# Design review: a minibinder for bacterial enoyl-CoA hydratase

The target is a bacterial enoyl-CoA hydratase, from an enzyme family known for its role in fatty acid breakdown. The site is built mostly from loops, with some strand and helix residues, and the binder is a 90-residue helical protein.

Target sequence: MGYTALRFEIHGGVATITLNRPSSANAVDLTLAQELYGAALSCESDSSIRTVIITAEGTMFCGGGNLKDFAARGDDLPRHLTEVTAFLHGAIEHFTSMSPPVIAAVQGMAAGAGMSLACACDIVLAARSARFTMAYTALGLSPDGGGTFTLPRLVGHGRALELMLTNRVLSAEEACRLGIVTQVTDDEALLPEAASLAQRFVSGPTAAYGATKRLMLASTHGTLESQLRLEQASIAALAAAPNGREGIQAFSERRAPRFG

Starting binder: SDEVFEKLEEYFKDSDGETLAFFKFAIKALKEVDEKREKNGKKPLDFDQALVLIILAMLLLGDDDGGEFDDEFYEEIMEVLERAYEAFDR

Structure prediction before any mutation:
């Protein structure tokens, strides 16, 4: 698949999606949304991919929606945004449910949909110079990209609402303290640290990672009782699958497991 | 203050060619806007506010074809930044 707004590279079980329109702040337009969706489908369907890194070229991760493009739409903007979000939200649905763990390596500003995309990833690494702002209400718009789902689950309802209503800018360190960012790195260490974490997932049990992610999603609307039943079914199924058998056997034999 | 704009220049220093030129141009314009507003008794920008304003300018203006950074474009950036800055004060 030919990509124009991003690069998509697979090396050693790691798929790296690099947003690649730095001269327009890696802003979301229809092309980028469609390409993210295509990349998400590729990551989900290719069993050789065991983890995903999402990062960006330039000094900004993603500045949000492409405002020049939106301004040009006039009265067609609502229909246009409905289409853009269909692809962006489809990509996010796949990233949140796919078996490979998804790592955001945020090297710069993540604003609006860019912040929402980062929050939708399973693990967020941020360069110390990175900044985060919801930004939507400053333009008279409401959050998208899963932001009203993910942010309160990361920082709590009250803090999430404060960030969404004030649009205040978070440093990487503040975002880490609040629970949005998993780890802050020095700027030059960001990509090496993301690669190191990805290597741990490459050798890990991808199906168990996926089951864990989907159980976490299910927990948002279940009861304790229904969740315990899902967990029971999941762990029993994994125990019967090749990786679960290998994991138990390897430890009984005092050796490192070899997951597939 | 001058410290804010020095930090902005440092923040964008490793941007490539025309992207760096855009940021230098926008930072110069924003400094001028901030100075005009400060003379009118307005509170000066902090770094994070200024960063957001520079990014907003790029989202609105940043895909120009190899960028002629002439007086007309400078006025366009100035107008965008002045409007955006006033929205921050509300």
């Amino acid at each position: 698949m030919g990509y124009t707004a991003l690069r998509f590279e697979i090396h050693g079980g790691v798929a790296t999606i690099t947003l690649n329109r730095p001269s327009s702040a890696n802003a979301v337009d229809l092309t980028l949304a469609q390409e993210l969706y295509g990349a998400a489908l590729s990551c989900e369907s290719d069993s050789s991919i065991r983890t995903v890194i999402i990062t960006a070229e330039g000094t900004m991760f993603c500045g949000g929606g492409n405002l020049k493009d939106f301004a040009a739409r006039g009265d067609d903007l609502p229909r246009h945004l409905t289409e853009v979000t269909a692809f962006l939200h489809g990509a996010i649905e796949h990233f949140t449910s796919m078996s490979p763990p998804v790592i955001a390596a945020v090297q710069g500003m993540a604003a609006g949909a860019g912040m929402s995309l980062a929050c939708a990833c399973d693990i967020v690494l941020a360069a110390r110079s990175a900044r985060f702002t919801m930004a939507y209400t400053a333009l008279g718009l409401s959050p998208d990209g899963g932001g009203t789902f993910t942010l309160p689950r990361l920082v709590g309802h009250g803090r999430a609402l404060e960030l969404m209503l004030t649009n205040r800018v978070l440093s990487a360190e503040e975002a880490c303290r609040l629970g949005i960012v998993t780890q802050v790195t020095d700027d030059e260490a960001l990509l090496p640290e993301a690669a190191s974490l990805a290597q741990r997932f490459v050798s890990g049990p991808t199906a168990a990672y996926g089951a864990t992610k989907r159980l976490m999603l299910a927990s948002t609307h279940g009861t304790l009782e229904s969740q315990l039943r899902l967990e029971q079914a999941s762990i029993a199924a994994l125990a019967a699958a090749p990786n679960g058998r290998e994991g138990i056997q390897a430890f009984s034999e005092r050796r490192a497991p070899r997951f597939g | 203050s001058d410290e804010v704009f020095e930090k902005l220049e440092e923040y964008f220093k490793d941007s490539d060619g025309e992207t760096l030129a855009f940021f230098k141009f926008a930072i110069k314009a924003l400094k001028e806007v901030d100075e005009k507003r400060e003379k009118n008794g307005k509170k000066p920008l902090d770094f994070d506010q200024a960063l957001v304003l520079i990014i907003l300018a790029m989202l609105l203006l940043g895909d120009d074809d190899g960028g002629e950074f002439d007086d007309e474009f400078y006025e366009e950036i100035m107008e965008v930044l002045e409007r955006a800055y006033e929205a921050f004060d509300r």

The binder's third helix initially supplies most of the interface, meeting target M60, L67, M109 and R131, among others. All structures and binding effects here are computed, and only experiments could confirm them. Each mutant is built on and compared with the current lead, the best design so far.

Mutant 1. With Y11M, L59I, L60Y and D63Q together, predicted affinity falls sharply, and the starting design remains the lead. Binder Y11 had hydrogen-bonded to the backbone of target S129, the two leucines had touched target L67, and binder D63 had formed a salt bridge with target K68. The mutant cannot be placed reliably on the target, so its contacts are unknown and no single edit can be blamed.

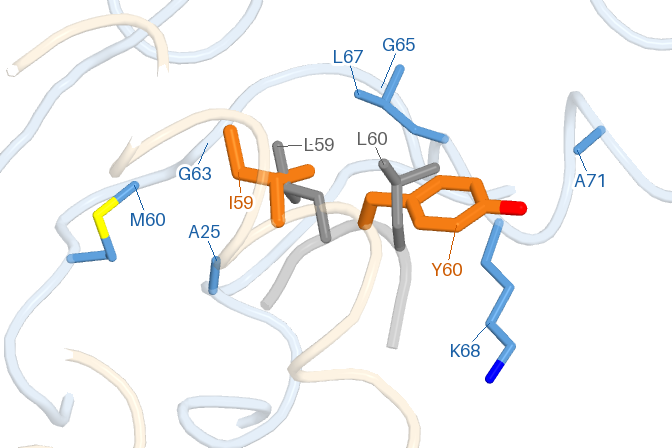
L59I and L60Y near target G63, L67 and K68, with old side chains gray, new ones orange and target residues blue. Each close-up shows one of several predicted models, with close polar atoms joined by dashes; the text counts only contacts that most of the models share.

Mutant 2. F12V leaves predicted affinity about level and is not kept. Both phenylalanine and valine at this first-helix position only graze target T59, so the ring seems to contribute little.

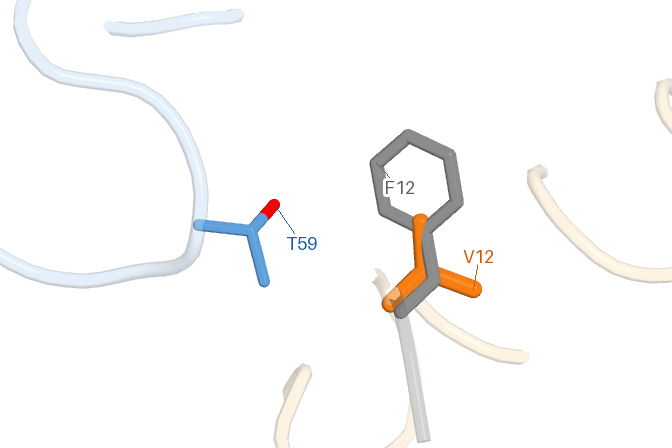
F12V beside target T59.

Mutant 3. Combining E10D, F12V, F23Y and F88Y strengthens the modelled interaction, and this becomes the current lead. Binder positions 10 and 88 make no lasting contact, 12 still grazes target T59, and 23, in the second helix, keeps an aromatic ring against target M60. Elsewhere, binder Y11 gains target T59 and binder T19 gains target S23. The benefit may be an indirect improvement in fit, with no one edit isolated as its cause.

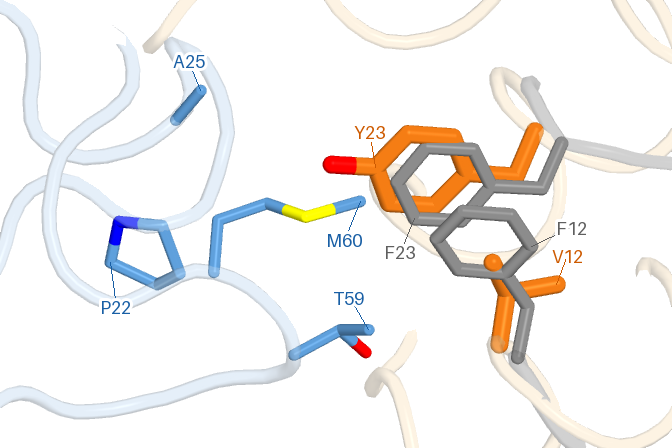
F23Y and F12V with target P22, A25, T59 and M60.

Mutant 4. Q49E makes no real difference to predicted affinity and is dropped. Neither side chain at this third-helix position engages the target. Binder D64 loses its salt bridge to target R21, hinting that this pairing is dispensable.

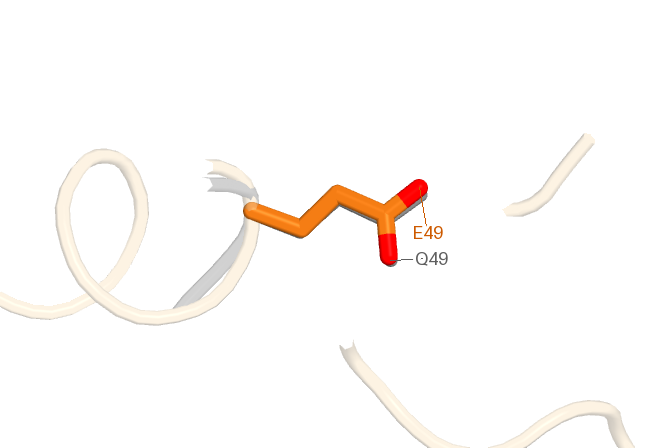
Q49E, with no target residue near enough to draw.

Mutant 5. After K36R, the modelled interaction is much as before, so the lead stands. The edit keeps a positive charge at a second-helix position that has no stable contact with the target either way.

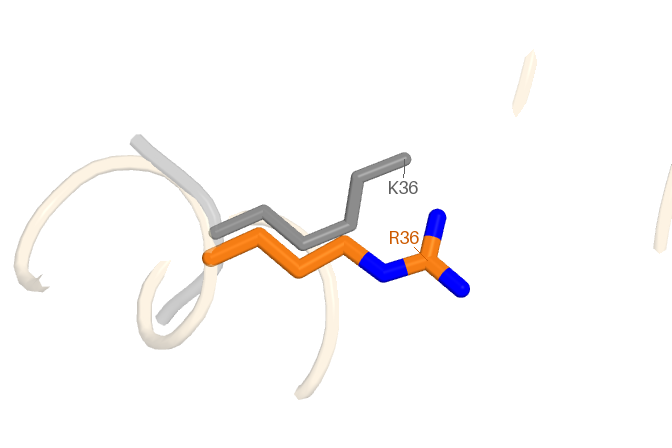
K36R, with no target residue in drawing range.

Mutant 6. I55L raises predicted affinity and is carried forward. In the third helix, isoleucine lay against target M60 and M109, whereas leucine meets target M60 and G63. The two are equal in size but branch differently, so leucine may fit better against the backbone that glycine leaves exposed. It also generally favors helices more.

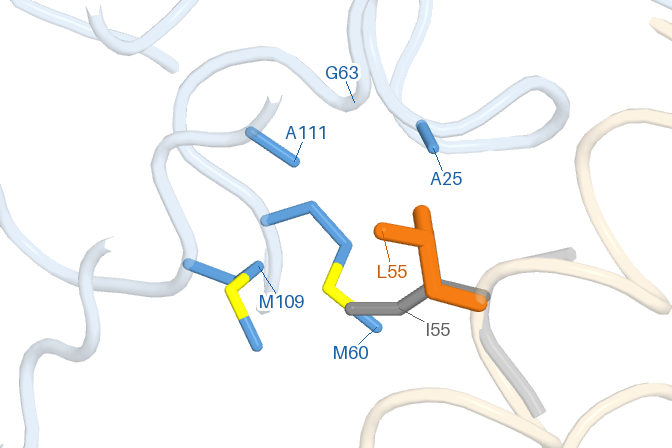
I55L among target M60, G63 and M109.

Mutant 7. With D64T, the modelled interaction gets stronger, giving a new lead. The aspartate, in the loop after the third helix, had a salt bridge to target R21 and hydrogen bonds to target S23 and S24. Threonine holds none of these, but neighboring binder D63 gains a backbone-to-backbone hydrogen bond with target S23. The loop may settle more comfortably, though the contacts alone do not explain a net gain.

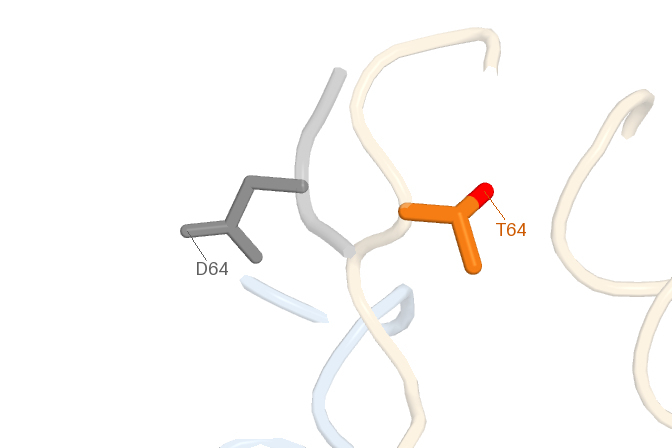
D64T, with the old binder laid onto the new pose and no target residue close enough to draw.

Mutant 8. Y23V lowers predicted affinity, and the tyrosine stays. Its ring rested on target M60, which the shorter valine no longer reaches. Binder V12 and T19 gain contacts, but binder M58 loses target S24, and the hydrogen bonds from binder S15 to target T59 and binder G62 to target K68 disappear. Aromatic rings pair well with methionine, and losing that pairing plausibly unsettles the surrounding interface.

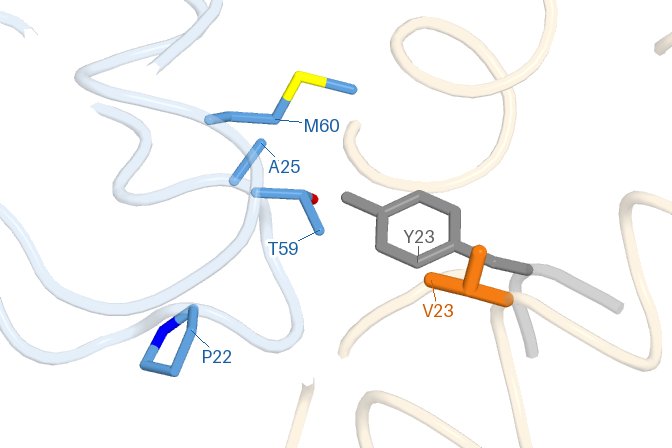
Y23V near target P22, A25, T59 and M60.

Mutant 9. E6K, T19N, G67I and Y85A together leave the modelled interaction essentially unchanged, and none is kept. Binder N19 touches target S23 as threonine did, and the other edited positions stay clear of the target. Binder Y23 gains target T59 while binder G62 loses its hydrogen bond to target K68, changes that may offset each other.

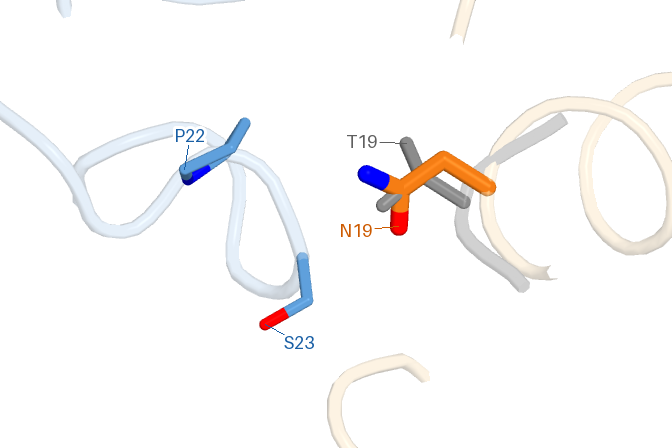
T19N beside target P22 and S23.

Mutant 10. With L55T, L59T, G67V and A84L, predicted affinity rises, and all four enter the current lead. Binder T55 keeps target M60 and trades target G63 for M109. Binder T59 swaps leucine's side-chain contact with target L67 for one with target A27, keeps target G63, and now bonds backbone to backbone with target L67 as well as K68. Binder V67 makes no contact, and binder L84 brushes target L139. Binder V52 also gains target M109 and V169, although binder T19 leaves target S23. Smaller side chains may let the third helix sit closer, but the credit belongs to the group.

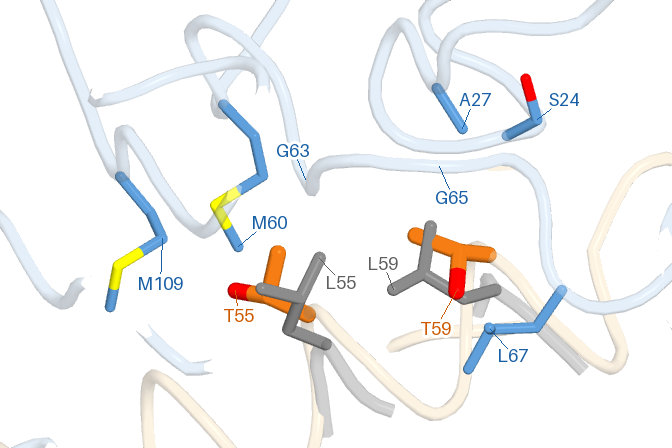
L59T and L55T among target A27, M60, G63, L67 and M109.

Mutant 11. Y23F, D48E, D63Y and L84G make the modelled interaction much weaker and are discarded. Binder F23 still covers target M60, and binder E48 keeps the salt bridge to target R131 with less packing there. Binder Y63 stays by target S23 but loses part of aspartate's hydrogen bonding to it, along with the bond to target K68. Binder G84 gives up target L139 and could destabilize the fourth helix. Binder V52 also loses target M109 and V169, so the cost may be spread widely.

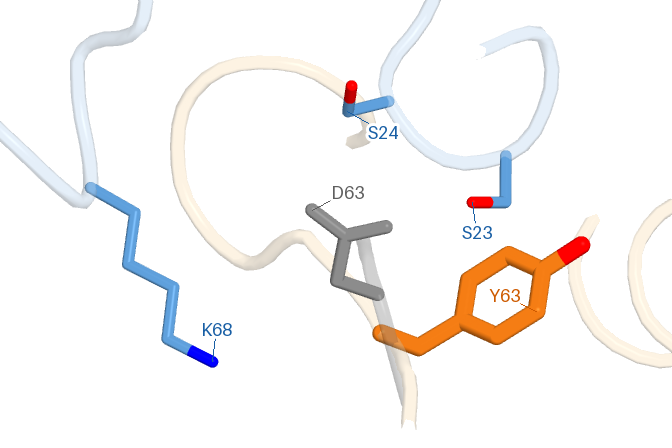
D63Y near target S23, S24 and K68.

Mutant 12. V52A has little effect on predicted affinity and is not adopted. Valine, in the third helix, sits against target M109, T133 and V169, which alanine only skims. Hydrogen bonds from binder Y11, G62 and D63 also lapse, and the contacts do not explain why these losses cost so little.

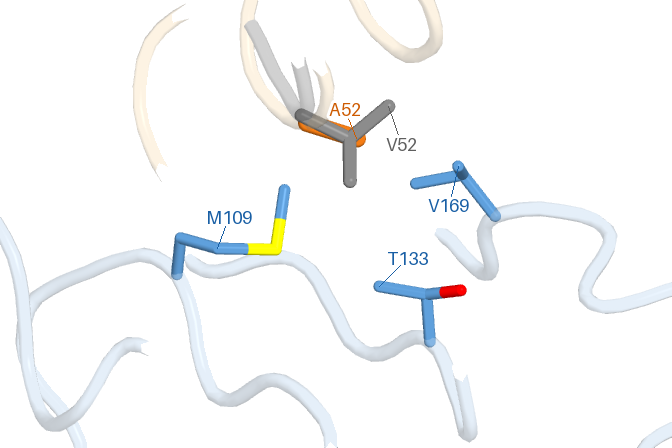
V52A facing target M109, T133 and V169.

Mutant 13. Under S15G, Y23W, T55Q and D63E, predicted affinity drops steeply, and the lead is retained. Binder G15 loses serine's hydrogen bond to target T59, and binder W23 leaves target M60, so being aromatic is apparently not enough. Binder E63 keeps only a hydrogen bond to target S23. Binder Q55 holds target M60 and M109 and adds a bond to the backbone of target T59, but the whole binder shifts, taking its Y11 off target T59 and S129. The longer side chains may not fit the earlier arrangement.

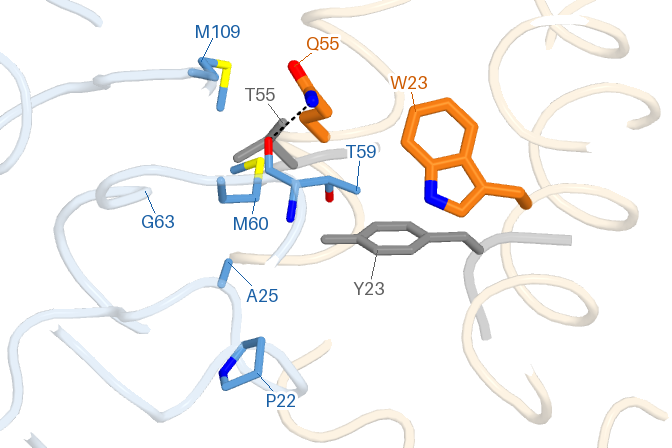
T55Q and Y23W around target T59, M60 and M109.

Mutant 14. S15A, L60A, L61F and V80F yield a stronger modelled interaction and become the current lead. Binder A15 gives up the hydrogen bond to target T59, and position 61 remains out of contact. Binder A60 still touches target L67, now joined by binder F80 from the fourth helix. Trimming one side chain may make room for the other's ring to cover this leucine, though neither edit is tested alone.

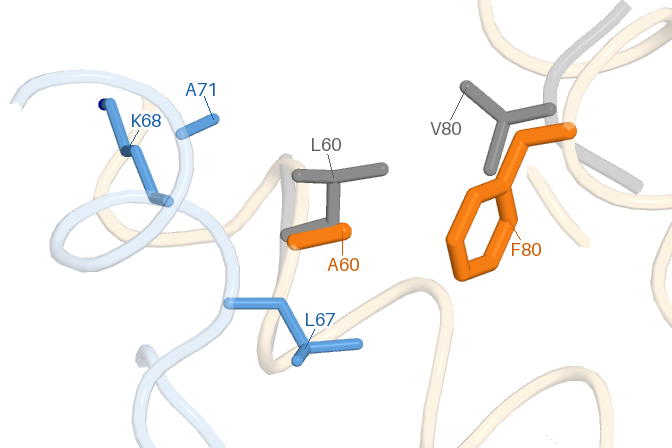
L60A and V80F near target L67, K68 and A71.

Mutant 15. V52A, made on this newer lead, leaves predicted affinity roughly where it is, and valine stays. Alanine again loosens contact with target M109, T133 and V169. Binder Y88 moves from target A138 to V169 while binder L84 settles against target A138, which may compensate.

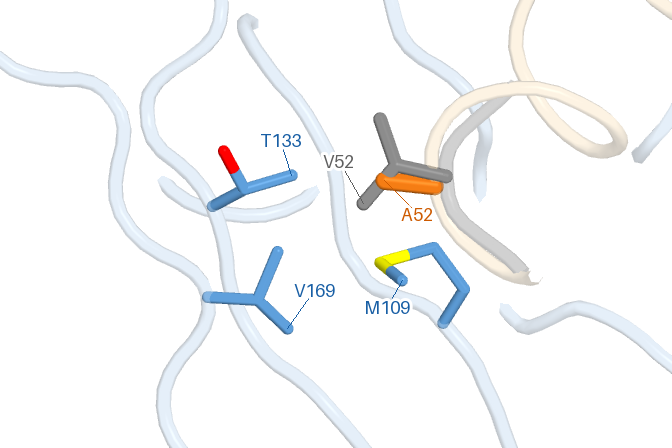
V52A with target M109, T133 and V169.

Mutant 16. D48Y, V52Y, D63Q and L84Y weaken the modelled interaction greatly and are set aside. The tyrosines all find target surface: binder Y48 adds S171, binder Y52 reaches A111 and A135, and binder Y84 leans on L139. However, binder Y48 cannot form the salt bridge to target R131, and binder Q63 loses aspartate's bonds to target S23. Binder A87 also leaves target A138. Added bulk appears not to repay the lost polar interactions.

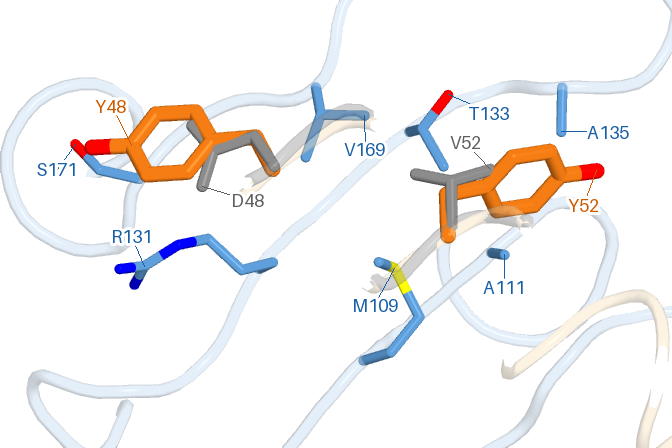
V52Y and D48Y near target M109, R131, T133 and V169.

The best design overall is mutant 14, which accumulates the edits of mutants 3, 6, 7, 10 and 14, with threonine superseding leucine at 55. Its predicted affinity is far above the starting design's, and its interface is modelled with confidence.

Final binder: SDEVFEKLEDYVKDADGETLAFYKFAIKALKEVDEKREKNGKKPLDFDQALVLITLAMTAFGDTDGVEFDDEFYEEIMEFLERLYEAYDR

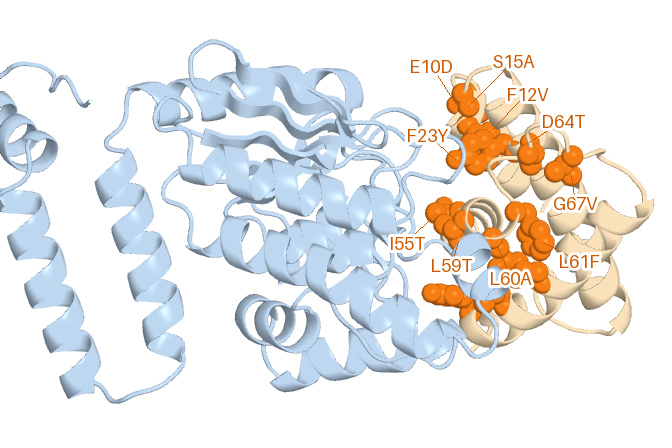
The final complex, with the target pale blue, the binder pale orange and side chains that differ from the start as orange spheres.

For this target, the predictions favor a close-fitting third helix: binder L51 against target M109 and R131, M58 along target S23 to A25, and compact T55, T59 and A60 across target M60, G63 and L67. Position 52 accepts valine or alanine. Aromatics flank this helix, with binder Y23 on target M60, Y11 at target S129, F80 on target L67 and Y88 hydrogen-bonded to target T133. Of these, only position 23 is tested alone, where valine lowers predicted affinity.

The predictions also favor keeping binder D48 for target R131 and binder D63 for target S23 and K68, with threonine preferred to aspartate at 64. Every large predicted loss includes a replacement of D63, though always alongside other edits. They argue against losing the ring contact with target M60 and, more tentatively, against crowding the third helix with larger side chains merely to add contacts.